User: Which surface of Pseudomonas aeruginosa PilG does this minibinder cover?

Target: MEQQSDGLKVMVIDDSKTIRRTAETLLKKVGCDVITAIDGFDALAKIADTHPNIIFVDIMMPRLDGYQTCALIKNNSAFKSTPVIMLSSKDGLFDKAKGRIVGSDQYLTKPFSKEELLGAIKAHVPSFTPVDAVS

Starting binder: SRRMRERFKRKMQKEFDEYDRAYKKIEREAGLRSKKETERMLDKLDREFVSIASAIWDRYVRQQ

The two are predicted to dock like this:
Amino acid sequence: MEQQSDGLKVMVIDDSKTIRRTAETLLKKVGCDVITAIDGFDALAKIADTHPNIIFVDIMMPRLDGYQTCALIKNNSAFKSTPVIMLSSKDGLFDKAKGRIVGSDQYLTKPFSKEELLGAIKAHVPSFTPVDAVS
Amino acid sequence: SRRMRERFKRKMQKEFDEYDRAYKKIEREAGLRSKKETERMLDKLDREFVSIASAIWDRYVRQQ
Repeated sequence: MEQQSDGLKVMVIDDSKTIRRTAETLLKKVGCDVITAIDGFDALAKIADTHPNIIFVDIMMPRLDGYQTCALIKNNSAFKSTPVIMLSSKDGLFDKAKGRIVGSDQYLTKPFSKEELLGAIKAHVPSFTPVDAVS
Repeated sequence: SRRMRERFKRKMQKEFDEYDRAYKKIEREAGLRSKKETERMLDKLDREFVSIASAIWDRYVRQQ
């Protein structure tokens, strides 16, 4: 039996393999189609191919950082309406002003819980109904 | 295509490398200027990079 591909497309952009795999595992369990990207360049190419419904992007990446990635997404008419959630370190309070300048929709502090991740998706994609996540 | 994706990434990498060099130079020379002037220069550089990178990406998106 082949899985129907109508699940929510969630992109996770982080240079940490551990973060990408953890997010992928969690989101797949609730019925999401997960797209991972290792950096901003990889993400931009994959966004064009897959058109994700929501994007999570790590702020602190070594090349194109999360702020720059968000700014580019929001500056493109095809993708500016796609929710972009920033993933920040514990002292990410200094990042709030820059987040607003680049047009991010929300941010989460790492480490984040399953509930925080799913809550952010539900807040910005109202049609999202996670499978078995309500348990 | 794979060829188009590689060309896109290469062009983006080139523009980012130029931006990064300019950014680091401004930071290295921050002592030559007020903090406010340095911030203004970095902000202008950021906006210019976003403009150039956006054009490259928009072209790539339209090709998909």

Expert: Its two helices cover a largely hydrophobic patch, including target F41, L44, L64, L72 and F79, bordered by polar R63, Q68, N75 and N76. All structures and binding outcomes here are computed, not measured.

User: What do binder changes S54Y and Q64Y do?

Expert: They are predicted to impair binding relative to the parent sequence, meaning the best design so far. Y54 trades serine's hydrogen bond to target N75 for packing against N75 and N76, while Y64 settles against target A48 and D49. The added packing may not repay the lost bond.

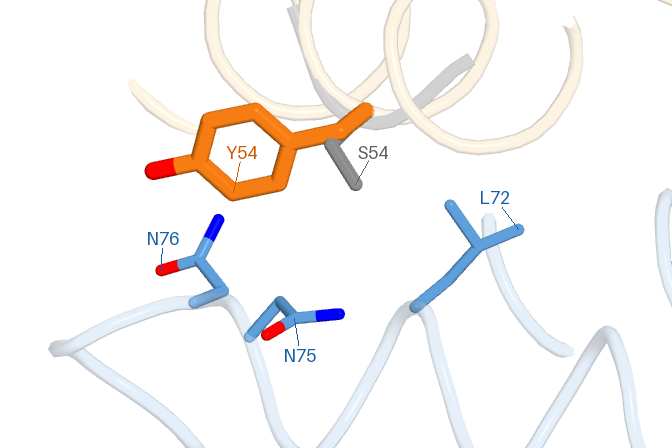
S54Y near target N75 and N76, with the old side chain gray, the new one orange and target residues blue. Each close-up shows one of several predicted models, with close polar atoms joined by dashes; the discussion ignores those that don't recur across predictions.

User: What about F8V, K9S and F49T?

Expert: This mutant is predicted to impair binding severely. The original residues touch target L44, A45 and L64 and form a salt bridge with D42. Their smaller replacements have no reliable contacts to compare, because the binder's placement becomes uncertain.

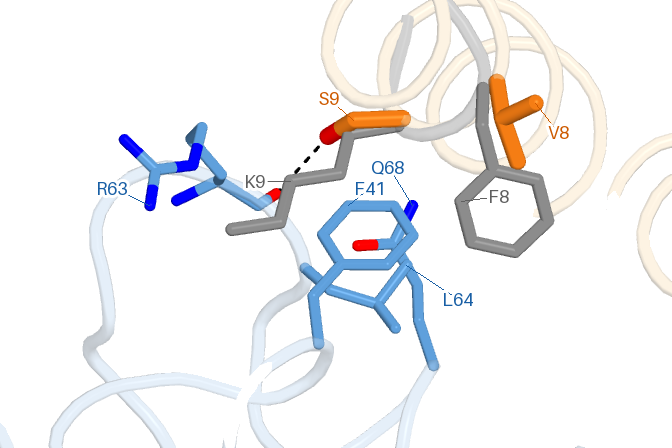
K9S and F8V near target F41, R63, L64 and Q68, with the old binder overlaid on the new pose.

User: And F16E with V50Y?

Expert: Impaired binding is predicted. E16 forms a salt bridge with target R63 but loses L64, and Y50 spreads from target A71 onto Q68 and L72. Hydrogen bonds to target R63, Q68 and N75 disappear. Charge beside a hydrophobic patch or added bulk could be responsible.

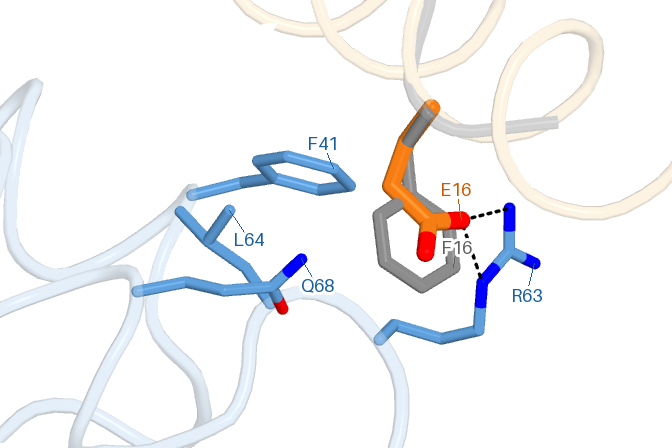
F16E beside target F41, R63 and L64.

User: How does W57M fare?

Expert: Predicted binding is about the same, so the parent sequence stays. Methionine loses tryptophan's hydrogen bond to the target L44 backbone and its reach to I47 and I73, yet still touches L44, L72, N76 and F79, which may be enough.

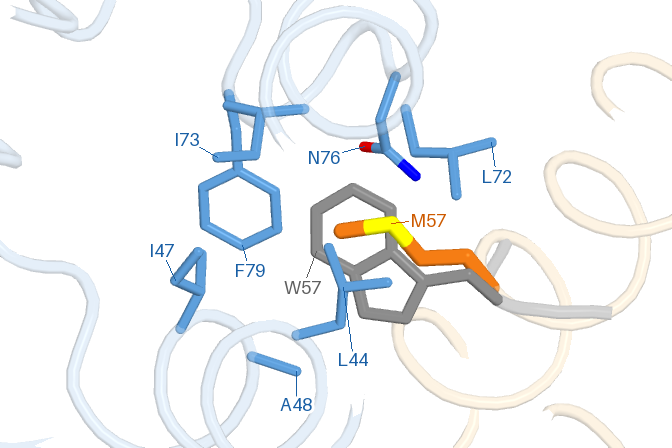
W57M among target L44, L72, N76 and F79.

User: What happens with V50I?

Expert: It is predicted to improve binding and joins the parent sequence. With one more carbon, the side chain shifts from target A71 to L72, plausibly fitting that hydrophobic surface more snugly.

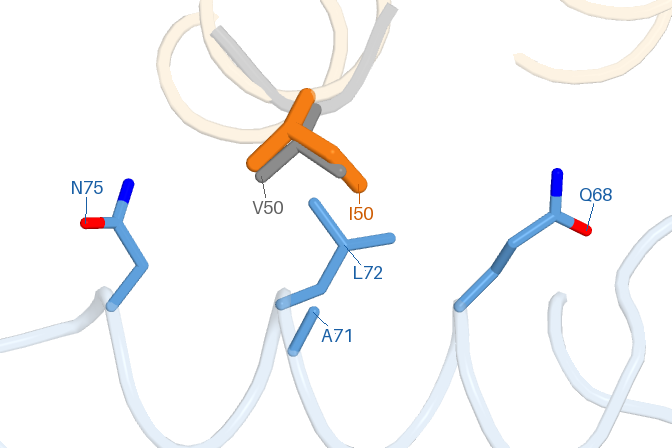
V50I near target A71 and L72.

User: What about M12V, Q13L and F16L?

Expert: They leave predicted binding essentially unchanged and are not kept. V12 and L13 still touch target F41, though position 13 loses its hydrogen bond to R63. L16 leaves target F41, keeps R63 and L64, and adds a backbone hydrogen bond with R63. Gains and losses may cancel.

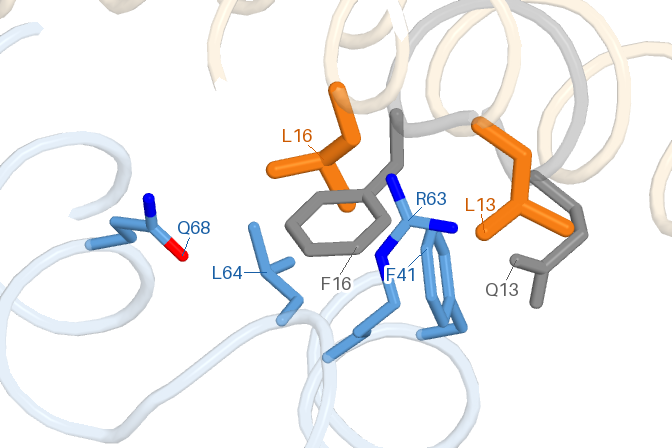
F16L and Q13L beside target F41, R63 and L64.

User: And R5W, I50V and W57Y?

Expert: Together they are predicted to impair binding. W5 loses the salt bridge to target D49, V50 returns to target A71, and Y57 keeps the bond to target L44 but loses I47, L72 and I73. Reversing V50I probably contributes, and neither position 50 nor 57 now covers L72.

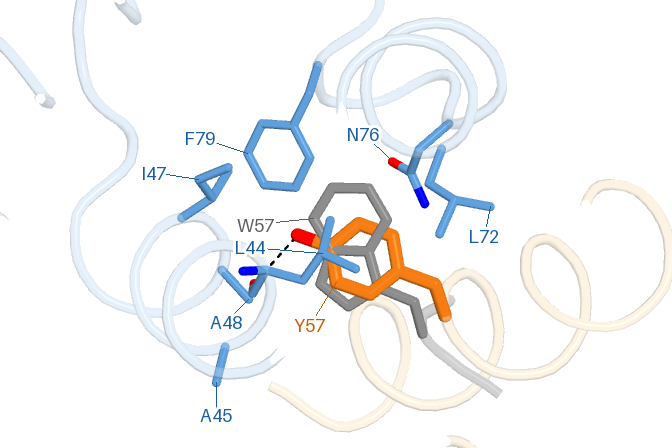
W57Y among target L44, L72, N76 and F79.

User: What do Y19S and Q64V do?

Expert: The prediction is impaired binding. Y19 only grazes target Q68, S19 has no lasting contact, and V64 rests against target A48. These small differences don't explain the result.

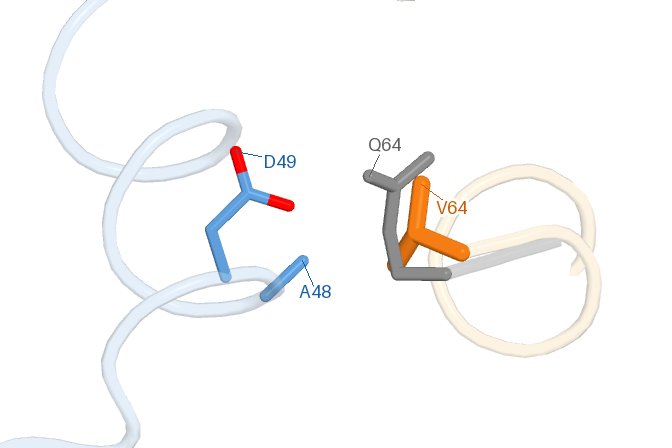
Q64V near target A48 and D49.

User: How about R5M alone?

Expert: Predicted binding holds level, and the parent sequence keeps arginine. Methionine still lies against target A45 without the salt bridge to D49, suggesting that this charge pair adds little.

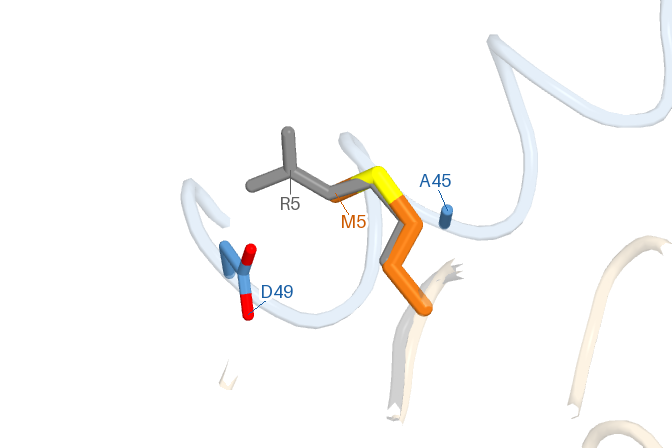
R5M beside target A45 and D49.

User: What about K9L, S51A and W57F?

Expert: This mutant is predicted to improve binding slightly and becomes the parent sequence. L9 keeps target F41 but gives up the D42 salt bridge, and position 51 stays off the interface. F57 touches target L44, L72, N76 and F79, as methionine does, again suggesting that tryptophan's hydrogen bond is dispensable. No single change can take the credit.

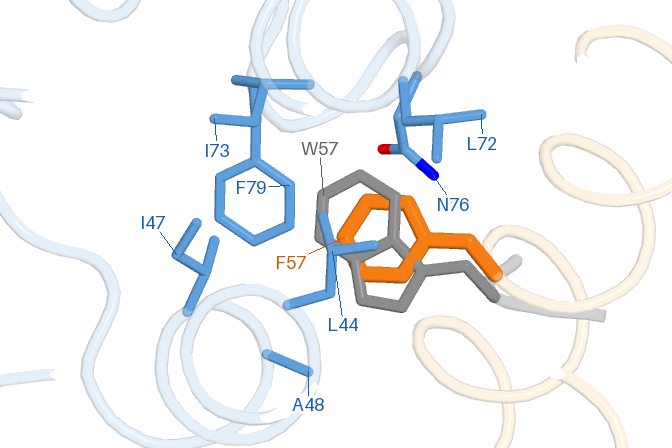
W57F among target L44, L72, N76 and F79.

User: And F16W with I50N?

Expert: They probably impair binding, though the prediction is uncertain. W16 adds target Q68 to phenylalanine's contacts, whereas N50 merely brushes target L72, where isoleucine covers Q68, A71 and L72. A polar amide likely suits that spot poorly.

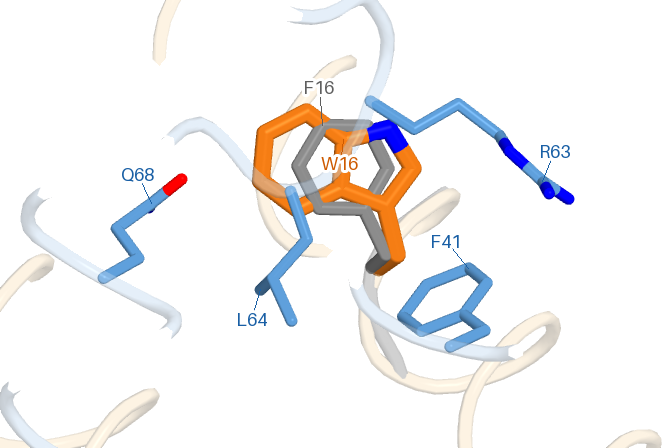
F16W beside target F41, R63, L64 and Q68.

User: What does D58Q do?

Expert: It makes no clear difference to predicted binding and is not retained. Aspartate's hydrogen bond to target N76 gives way to a glancing contact, so that bond seems to matter little.

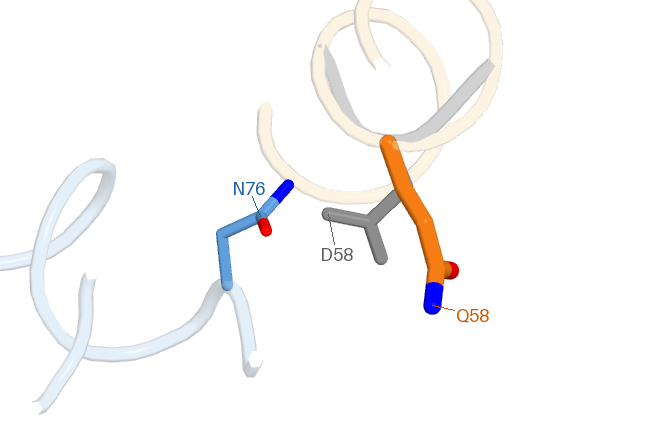
D58Q near target N76.

User: How do A53I, F57I and D58N fare?

Expert: They are predicted to impair binding greatly. I53 still touches target L72 and N58 still bonds to N76, but I57 loses N76. Binder I50 also loses target Q68 and A71, and binder S54 its bond to N75. The branched side chains may unseat the second helix.

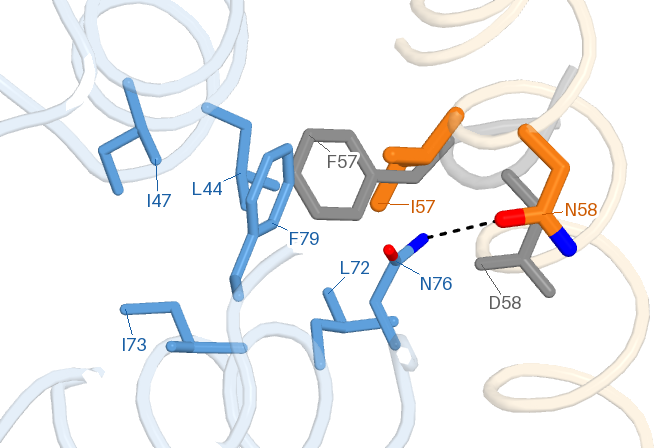
F57I and D58N near target L44, L72, N76 and F79.

User: What about Q13H and D46N?

Expert: The pair is predicted to improve binding, and both are kept. H13 preserves the hydrogen bond to target R63 and adds packing against F41. N46 bonds to target Q68, where aspartate has no stable partner, and binder D17 gains a salt bridge with R63. Either change could drive the gain.

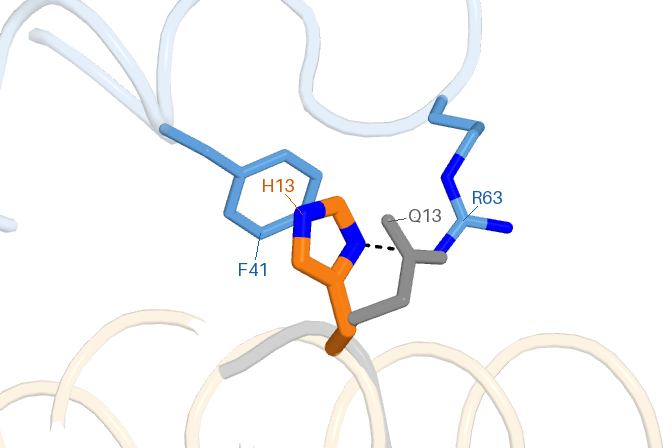
Q13H beside target F41 and R63.

User: Which design is best overall?

Expert: The one carrying K9L, Q13H, D46N, V50I, S51A and W57F: SRRMRERFLRKMHKEFDEYDRAYKKIEREAGLRSKKETERMLDKLNREFIAIASAIFDRYVRQQ

It is predicted to bind far better than the starting binder, with a confidently modelled interface.

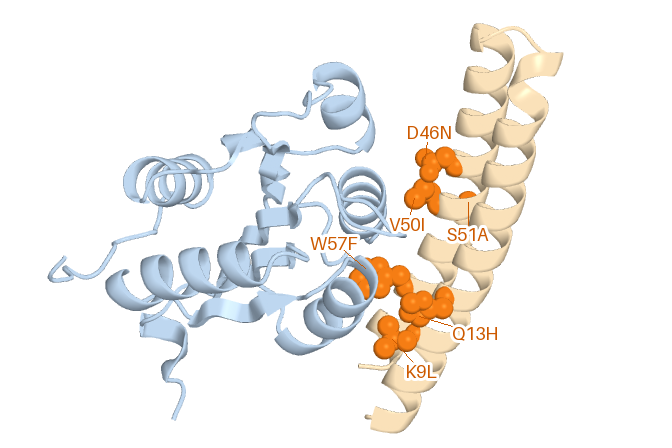
The final complex, with the target pale blue, the binder pale orange and changed side chains as orange spheres.

User: So what does PilG want from a binder?

Expert: The predictions favor a hydrophobic core with polar partners around it. On the first helix, binder F8 covers target L44 and A45, while binder L9, M12, H13 and F16 surround target F41. On the second, binder F49 meets target L64, and binder I50, A53 and F57 gather around target L72. Isoleucine at 50 is the only gain shown in isolation. Position 57 accepts tryptophan, methionine or phenylalanine, all of which reach target L44, L72, N76 and F79.

At the rim, the favored design pairs binder H13 and D17 with target R63, and binder Y19 and N46 with target Q68. Binder S54 bonds to target N75, and every mutant losing that bond fares worse, whereas the polar contacts of binder R5 and D58 look optional.

The predictions disfavor shrinking binder positions 8, 9 and 49 together. They also caution against glutamate at 16, tyrosine or asparagine at 50, tyrosine at 54 or 57, and isoleucine at 53 or 57, although each appears only alongside other changes.